The binder, an antibody Fv, covers a patch on a heavy-metal-associated domain-containing protein from an unclassified Caballeronia. The patch takes in a cysteine-bearing loop, the beginning of the helix that follows, and the loops on either side. Every structure and binding outcome here is a computed prediction, with no assay behind it.

Target: MKFYVKEIACGGCAQTVRRAIAQVDDVAQVNVDVASKTVEVESTVSEQMIKDALESAGYSATEVRA

Starting design: VH: QVQLQESGPGLVKPSETLSLTCTVSGGSISSDDSDWGWIRQPPGKGLEWIGSIDSRGSANYNPSLKSRVTISVDTSKNQFSLKMNSMTAADTAVYYCAREEFNPNLIGGRPVGGIFQYWGQGTLVTVSS VL: QSALTQPPSVSGAPGQRVAISCTGSSAFSGRHNFAHWYQQLPRTAPKLLIYGNSNRASGVPDRFSGSQSGTSASLVITGLQPEDEADYFCQSIDIDLASYVFGTGTKVTVL

Folding the sequences together gives this model.
């Protein structure tokens, strides 16, 4: 699953995003690309649960569809 | 406390690749609280952020330099490095390595990055034929 | 946007107040409205003075203070001392480019 998160601008943002996702799935594989502001997640939890976790951390996320 | 030291050649020929290493002591690169950055300063001019890397090897670059810059980390040696291709006279500068800090709750509960608390002494790199 | 604009120089007599502005049209927006400030003495690495607009780094005298409002940040030195003669740089982030940007630099001269 892939999200666009416009508020990502530095490594500190990426760390906060990783920690927020780890709260709902601590074994998820998370790739954050700061330059494109995208978050890729391999997880067994739903896309909506990941999006909700990000929004709870202050990072509004938009799903990126193929 | 944490100390950083740049090493590498002081003279590079035009079109060649610059390769610098920063050795970290008094602390570990594996910390989640820090990224590791390269910043340069042409003689008599201002500072330019080149890029930063975390302990996982995830790097972010100044877009104006991204096409010719690679930053890498070797946590087993407590080192990180800079490679910059296609050097020109405009790249003559003092090159600094630095520890980038962030504060997770500084402004409105959001992380604030780009806090360069600890710097190496800097190394002058001259590009000359 | 590539750089933050600072005055090239400011000066003051010992004991006086000087202020250095740092202005950028694409910086200081949204949740990334921060400035950091560095002092650079001749032939030395920059030294962090202020981070997150107004927080003094360890060991920095309280005569150094910072603030941010609108499209600008400010560093103020009160009780100016001869050792404050140095170059000063602000730093922030261009959110769209996800790139740290430094100001053009200001030379402080103590008269």
């Amino acid at each position: 699953m892939k999200f666009y998160v416009k508020e990502i601008a530095c490594g500190g943002c990426a760390q906060t995003v990783r920690r927020a996702i780890a709260q709902v799935d601590d074994v998820a594989q998370v790739n954050v690309d700061v330059a494109s502001k995208t978050v890729e997640v391999e997880s067994t939890v739903s896309e909506q649960m990941i999006k909700d976790a990000l929004e709870s951390a202050g990072y509004s996320a938009t799903e990126v569809r193929a | 406390q944490v100390q950083l030291q740049e090493s590498g050649p002081g003279l590079v020929k035009p079109s060649e690749t610059l390769s610098l290493t920063c050795t970290v002591s008094g602390g570990s690169i594996s910390s989640d609280d820090s990224d590791w950055g390269w910043i340069r300063q042409p003689p008599g001019k201002g500072l330019e952020w080149i890029g930063s890397i975390d302990s996982r090897g995830s790097a972010n670059y100044n877009p104006s330099l991204k096409s010719r810059v690679t930053i890498s980390v070797d946590t087993s040696k407590n080192q990180f490095s800079l490679k910059m291709n296609s050097m020109t006279a405009a790249d003559t500068a003092v090159y600094y390595c630095a520890r980038e800090e962030f504060n997770p709750n500084l402004i409105g509960g959001r992380p604030v990055g780009g806090i360069f608390q600890y710097w190496g002494q800097g190394t002058l790199v001259t590009v000359s034929s | 946007q590539s750089a933050l604009t600072q005055p090239p120089s400011v000066s003051g007599a010992p004991g006086q107040r000087v202020a250095i502005s740092c202005t950028g049209s694409s910086a200081f927006s949204g949740r990334h409205n921060f400035a950091h400030w560095y002092q650079q003495l001749p032939r030395t690495a920059p030294k962090l003075l202020i981070y997150g607009n107004s927080n003094r780094a360890s060991g920095v005298p309280d005569r150094f203070s910072g603030s941010q409002s609108g499209t600008s940040a400010s560093l103020v030195i009160t009780g100016l001392q001869p050792e404050d003669e140095a170059d000063y740089f602000c730093q922030s982030i261009d959110i769209d480019l996800a790139s740290y940007v430094f100001g053009t630099g200001t030379k402080v001269t103590v008269l």

Numbering is sequential along each chain and follows no antibody scheme. Binder residues are labelled heavy or light, and all others belong to the target.

## Trial 1: heavy 58 and light 95

With proline in place of heavy Ser58 and tyrosine in place of light Ile95, the variant is a poorer predicted binder than the starting design. The serine only grazes Val32, while the isoleucine packs on Ala9 and makes a backbone hydrogen bond to Lys37. The variant cannot be placed confidently, so its contacts are unknown. Proline could strain CDR-H2, or tyrosine could crowd CDR-L3.

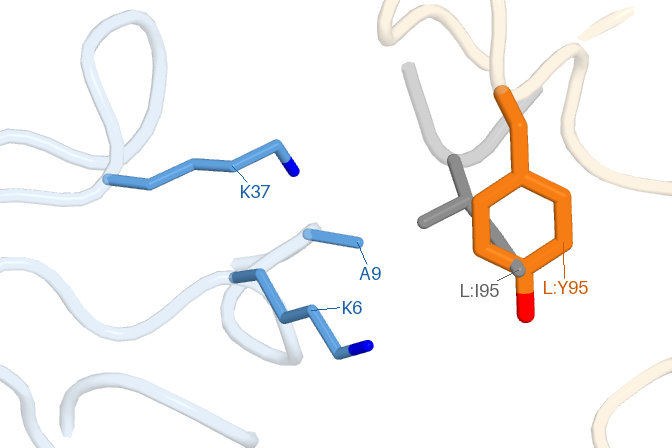
Tyrosine (orange) in place of light Ile95 (gray), laid onto the earlier pose near target Lys6, Ala9 and Lys37 (blue). Dashes in these pictures mark polar contacts in a single prediction; the text counts only contacts that most of the models share.

## Trial 2: light 95 and 100

Threonine in place of light Ile95 and tryptophan in place of light Tyr100 are strongly disfavored by the calculation. The original pair rests on Ala9 and Cys10, and no reliable pose emerges without it. Threonine offers less nonpolar surface and tryptophan needs more room, so either might spoil the fit.

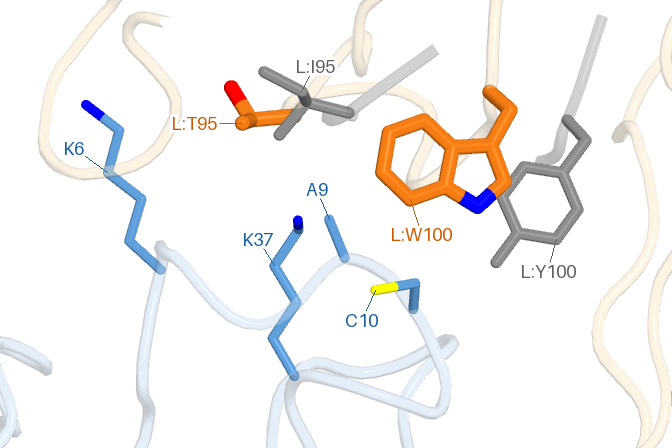
Threonine at light 95 and tryptophan at light 100, with Lys6, Ala9, Cys10 and Lys37.

## Trial 3: light 98 and 100

Putting lysine in place of both light Ala98 and light Tyr100 is predicted to impair binding severely. The swaps bring long, charged side chains to positions that pack on Ala9 and Cys10. The new pose is uncertain, but burying charge without a partner is a plausible cost.

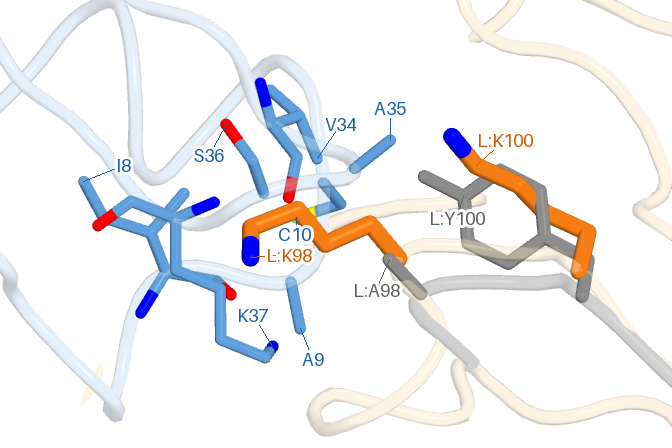
Lysines at light 98 and 100, overlaid on the earlier pose near Ala9, Cys10, Val34 and Lys37.

## Trial 4: heavy 113 and light 31

Leucine in place of heavy Gly113, with lysine in place of light Arg31, leaves predicted binding about the same. Where glycine hardly reaches Cys10, leucine packs on Cys10, Gly12 and Cys13. The lysine trades arginine's hydrogen bond to the Gly58 backbone for one to Ser60 and a backbone hydrogen bond with Glu7. There is evidently room at heavy 113, though the pair brings no net gain and is not kept.

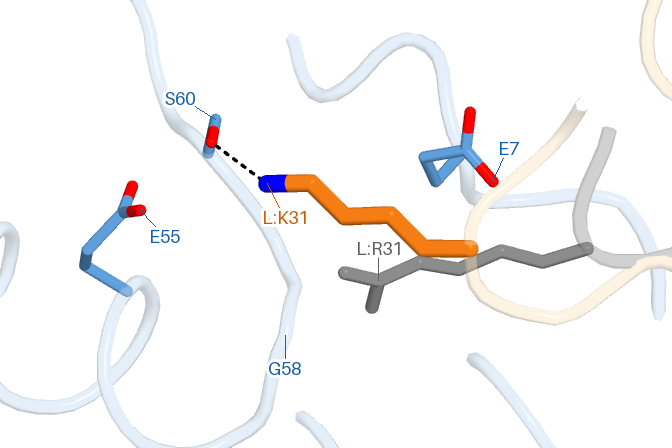
Lysine in place of light Arg31, with Glu7, Glu55, Gly58 and Ser60.

## Trial 5: heavy 33 and 60

Tyrosine in place of heavy Asp33 and glutamate in place of heavy Asn60 come out far behind in the prediction. The aspartate sits at the fringe of Gln15 and Arg19, and the asparagine packs on Val34. With no dependable pose, the cause is open: a charge beside valine may be unwelcome, as may a bulky ring at the helix.

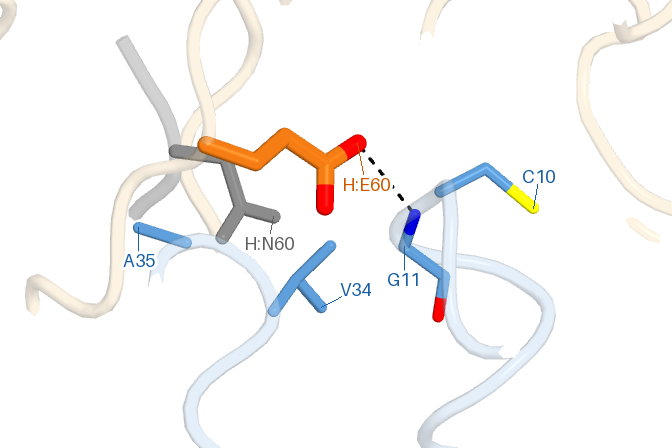
Glutamate in place of heavy Asn60, with Cys10, Gly11, Val34 and Ala35.

## Trial 6: light 32 and 95

Glycine in place of light His32, together with aspartate in place of light Ile95, is expected to reduce affinity sharply. Glycine has no side chain to replace histidine's hydrogen bond to the Glu7 backbone, and aspartate puts a charge where isoleucine meets Ala9. Both could matter, but the variant's position is too uncertain to tell.

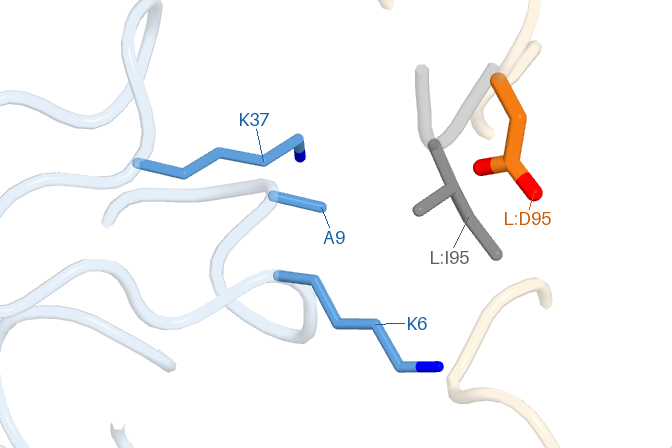
Aspartate at light 95, laid onto the earlier pose near Lys6, Ala9 and Lys37.

## Trial 7: light 32 and 100

With arginine in place of light His32 and lysine in place of light Tyr100, the design is a much poorer predicted binder. It too lacks a trustworthy pose. Arginine might seem a natural partner for Glu7, but histidine bonds to that residue's backbone, which a longer side chain could overshoot. Lysine again removes the ring that lies on Cys10.

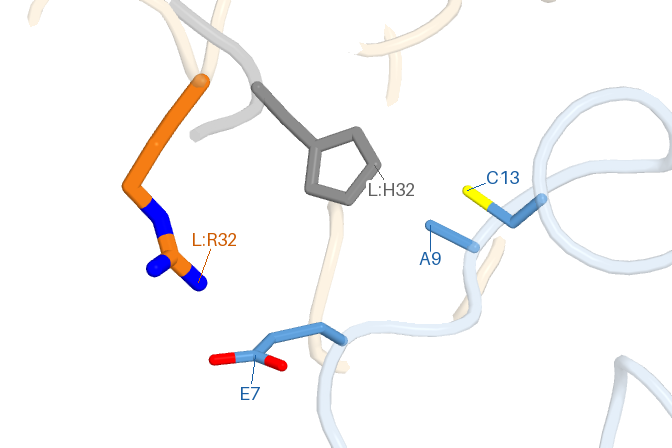
Arginine in place of light His32, with Glu7, Ala9 and Cys13.

## Trial 8: heavy 102 and light 31

Asparagine in place of heavy Phe102 and glycine in place of light Arg31 are neither favored nor disfavored by the calculation. Phenylalanine's packing on Gly12 and Gln15 gives way to packing on Gly11 and a hydrogen bond to the Gly12 backbone. Light 31 loses its bond to Gly58, while heavy Asn60 gains contact with Ala35 and heavy Pro111 with Cys13. Gains and losses may cancel, and the starting design stays.

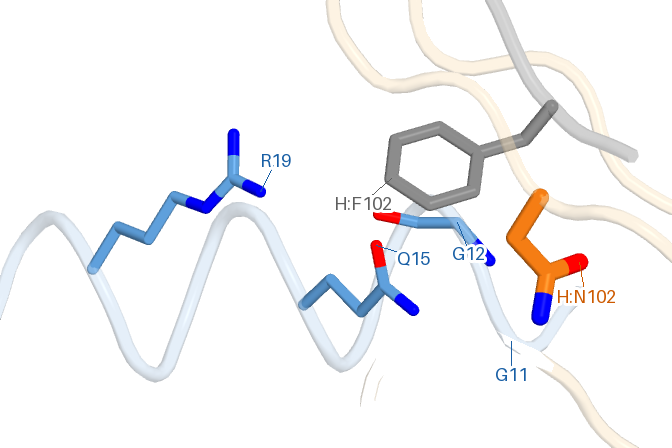
Asparagine in place of heavy Phe102, with Gly11, Gly12, Gln15 and Arg19.

## Trial 9: heavy 56 and light 95

Tryptophan in place of heavy Arg56, plus tyrosine in place of light Ile95, comes out level in the prediction and is not kept. Tryptophan preserves the packing on Arg18 without setting two positive charges together. Tyrosine retains isoleucine's contacts with Ala9 and Lys37. Since it can fit here, proline becomes the likelier cause of the loss in trial 1.

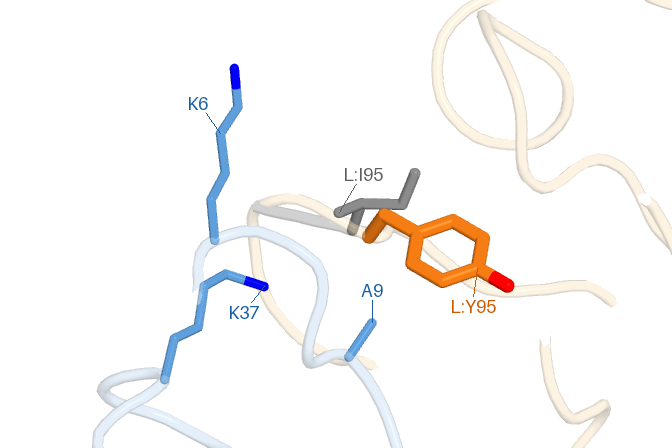
Tyrosine in place of light Ile95, with Lys6, Ala9 and Lys37.

## Trial 10: heavy 35 and light 98

Serine in place of heavy Asp35 and glutamate in place of light Ala98 are predicted to impair binding greatly. The aspartate only brushes Gly11, and the alanine packs on Ala9. No convincing pose results. Both charges have now fared badly at light 98, suggesting a tight, nonpolar spot, although each came with another swap.

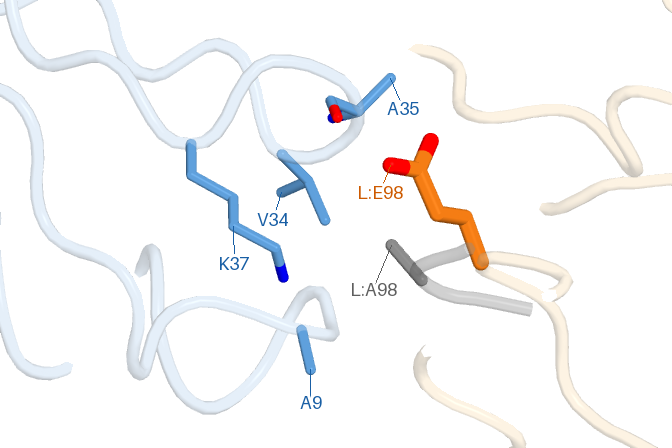
Glutamate at light 98, overlaid on the earlier pose near Ala9, Val34, Ala35 and Lys37.

## Trial 11: heavy 60 and light 100

The calculation disfavors aspartate in place of heavy Asn60 combined with tryptophan in place of light Tyr100. The original residues pack on Val34 and Cys10, and the variant's contacts cannot be read with confidence. Aspartate is about the size of asparagine, so any cost there probably reflects charge or hydrogen bonding, while tryptophan may simply be too large.

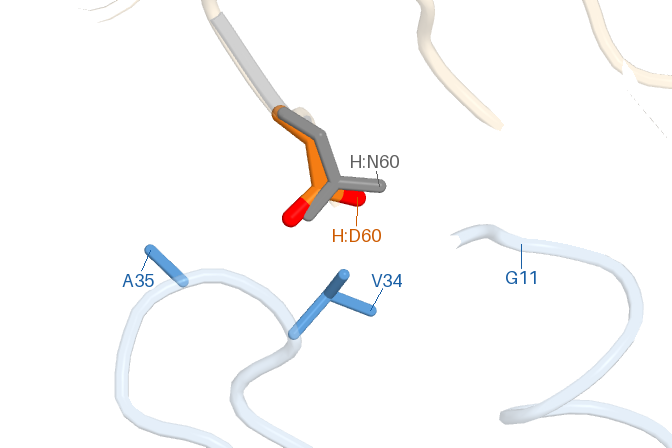
Aspartate at heavy 60, laid onto the earlier pose near Gly11, Val34 and Ala35.

## Trial 12: heavy 109 and light 35

Aspartate in place of heavy Gly109 and valine in place of light Ala35 are predicted to improve binding. Neither position touches the target consistently, before or after, so the contacts do not explain the gain. An effect on the shape of CDR-H3 or CDR-L1 is possible. Both swaps are carried forward in the best design so far.

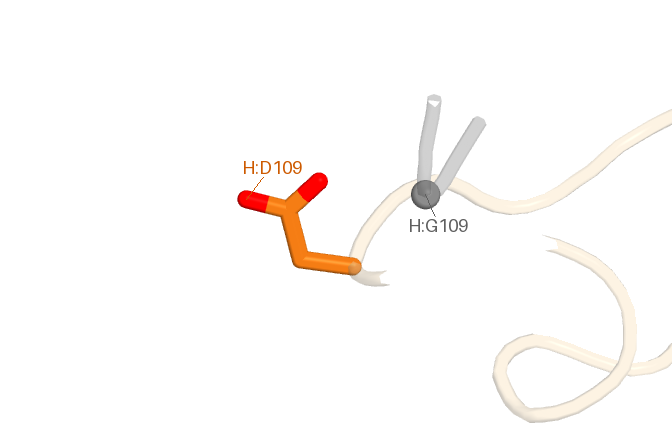
Aspartate in place of heavy Gly109, with no target residue near enough to draw.

## Trial 13: heavy 56 and light 96

Glutamine in place of heavy Arg56, with glutamate in place of light Asp96, comes out behind the best design so far in the prediction. Glutamine removes the like-charge pairing with Arg18 but also loses the packing against it. Light 96 only skims Lys37 either way. This suggests that covering Arg18 matters more than relieving the repulsion.

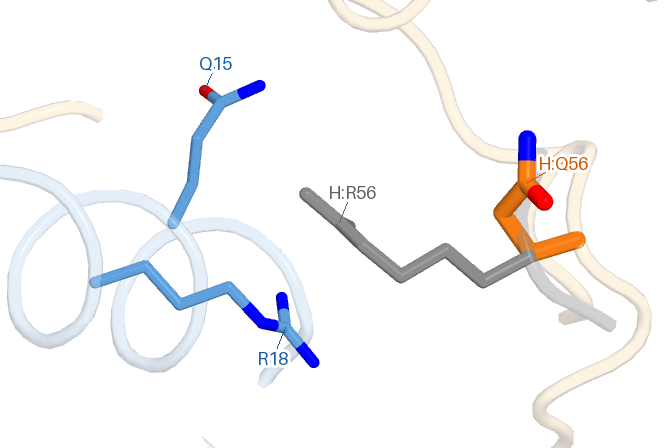
Glutamine in place of heavy Arg56, with Gln15 and Arg18.

## Trial 14: heavy 56 and 102

Tyrosine in place of heavy Arg56 and histidine in place of heavy Phe102 are expected to leave affinity essentially unchanged. Tyrosine keeps the packing on Arg18, as tryptophan does, and aromatic rings commonly stack well on arginine. Histidine covers Gly11 and Gly12, as phenylalanine does in this design, and also reaches Gln15. The pair appears tolerated but is not adopted.

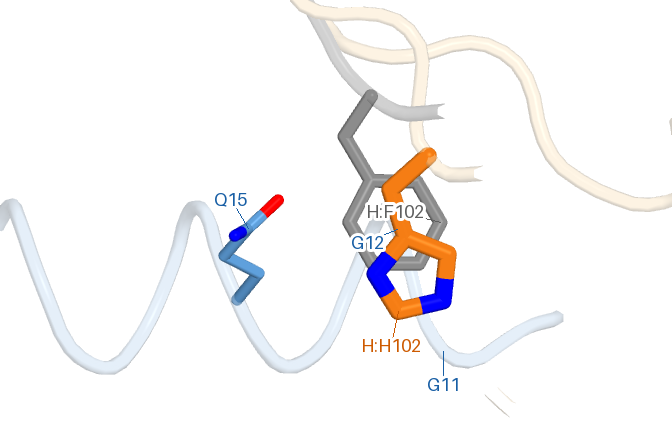
Histidine in place of heavy Phe102, with Gly11, Gly12 and Gln15.

## Trial 15: heavy 101 and 113

Proline in place of heavy Glu101 and histidine in place of heavy Gly113 are strongly favored by the calculation, and both are carried forward. Heavy 101 has no lasting target contact in either form, though proline may stiffen CDR-H3. Histidine goes well beyond glycine's faint touch on Cys10, packing on Cys10, Gly12 and Cys13 and hydrogen bonding to Thr16 and Tyr59.

The rest of the interface adjusts too. Light Arg31 gains a salt bridge with Glu55, and light His32 packs on Gly58 and bonds to its backbone. Heavy Asp32 loses its backbone hydrogen bond to Gln15, and light Ile95 its packing on Ala9.

Leucine in trial 4 makes similar packing contacts without the hydrogen bonds, so a polar ring may suit this spot better. The accompanying swaps differ, however, and histidine's share cannot be separated from proline's.

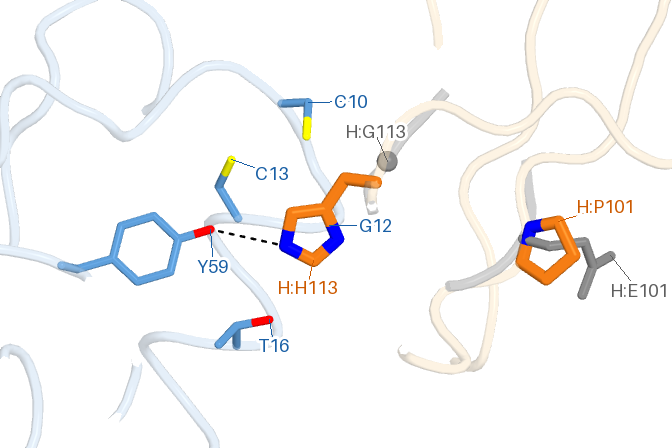
Histidine at heavy 113 and proline at heavy 101, with Cys10, Gly12, Cys13, Thr16 and Tyr59.

## Trial 16: light 96 and 99

Phenylalanine in place of light Asp96 and asparagine in place of light Ser99 are expected to reduce affinity. Glancing contacts with Lys6 and Ala9, respectively, disappear, leaving light 96 just touching Lys37. Light Ile93 also stops packing on Ala9, so these peripheral swaps may disturb how CDR-L3 sits.

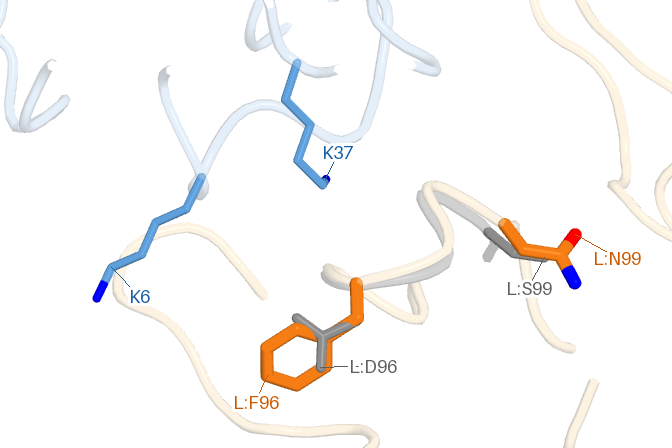
Phenylalanine at light 96 and asparagine at light 99, with Lys6 and Lys37.

## Trial 17: heavy 32 and light 31

Serine in place of heavy Asp32 and glycine in place of light Arg31 make a poorer predicted binder. Serine gives up faint contacts with Gln15 and Arg19. Glycine merely grazes Glu7, losing arginine's salt bridge with Glu55, its packing on Gly58, and its hydrogen bonds to Ser60 and the Gly58 backbone. A new bond from heavy His113 to the Gly12 backbone does not compensate. The same glycine appears tolerated in trial 8, perhaps because arginine has less to lose in that design.

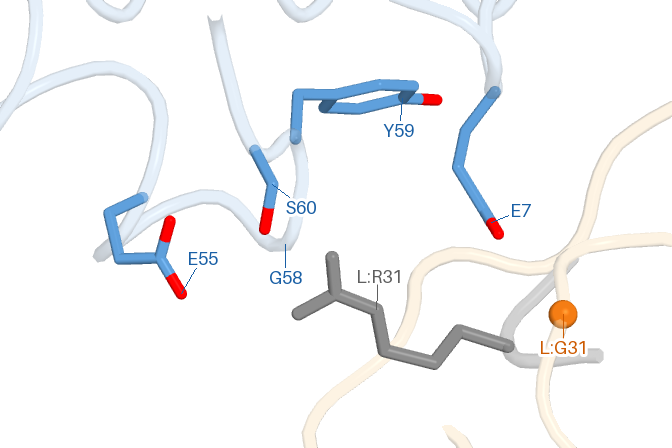
Glycine in place of light Arg31, with Glu7, Glu55, Gly58, Tyr59 and Ser60.

## The resulting design

The best design overall comes from trial 15 and carries heavy Pro101, heavy Asp109, heavy His113 and light Val35. It comes out far ahead of the start in the prediction, with moderate confidence in the modelled interface.

Final design: VH: QVQLQESGPGLVKPSETLSLTCTVSGGSISSDDSDWGWIRQPPGKGLEWIGSIDSRGSANYNPSLKSRVTISVDTSKNQFSLKMNSMTAADTAVYYCAREPFNPNLIGDRPVHGIFQYWGQGTLVTVSS VL: QSALTQPPSVSGAPGQRVAISCTGSSAFSGRHNFVHWYQQLPRTAPKLLIYGNSNRASGVPDRFSGSQSGTSASLVITGLQPEDEADYFCQSIDIDLASYVFGTGTKVTVL

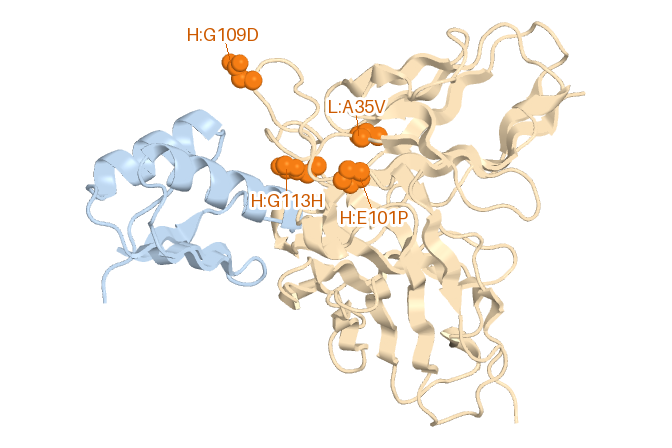
The whole final complex, with the target pale blue, the binder pale orange and the changed side chains as orange spheres.

## What this target wants

Because the swaps come in pairs, each preference is an inference. The predictions favor close cover of the stretch from Ala9 to Cys13. Heavy His113 combines packing there with hydrogen bonds to Thr16 and Tyr59, and heavy Asp35 bonds to the Gly11 backbone. Heavy 102 appears to accept phenylalanine, histidine or asparagine. On Ala9 and Cys10, the favored set is light Ile93, a small light Ala98 and an aromatic light Tyr100. Light 95, beside Glu7 and Lys37, seems to suit a large, mostly nonpolar side chain such as isoleucine or tyrosine.

Around that center, the predictions favor light Arg31 reaching Glu55, Gly58 and Ser60, light His32 against Glu7, Gly58 and Tyr59, and neutral heavy Asn60 on Val34. Arg18 forms a salt bridge with heavy Asp54 and seems to want a long or aromatic side chain against it at heavy 56. Positions without target contact deserve attention too, since heavy Asp109 and light Val35 together improve predicted binding.

The disfavored variants argue against charge at light 95, 98 or 100, acids at heavy 60, tryptophan at light 100 and proline at heavy 58. They also caution against replacing light His32 or Asp96, or stripping light Arg31 once it pairs with Glu55.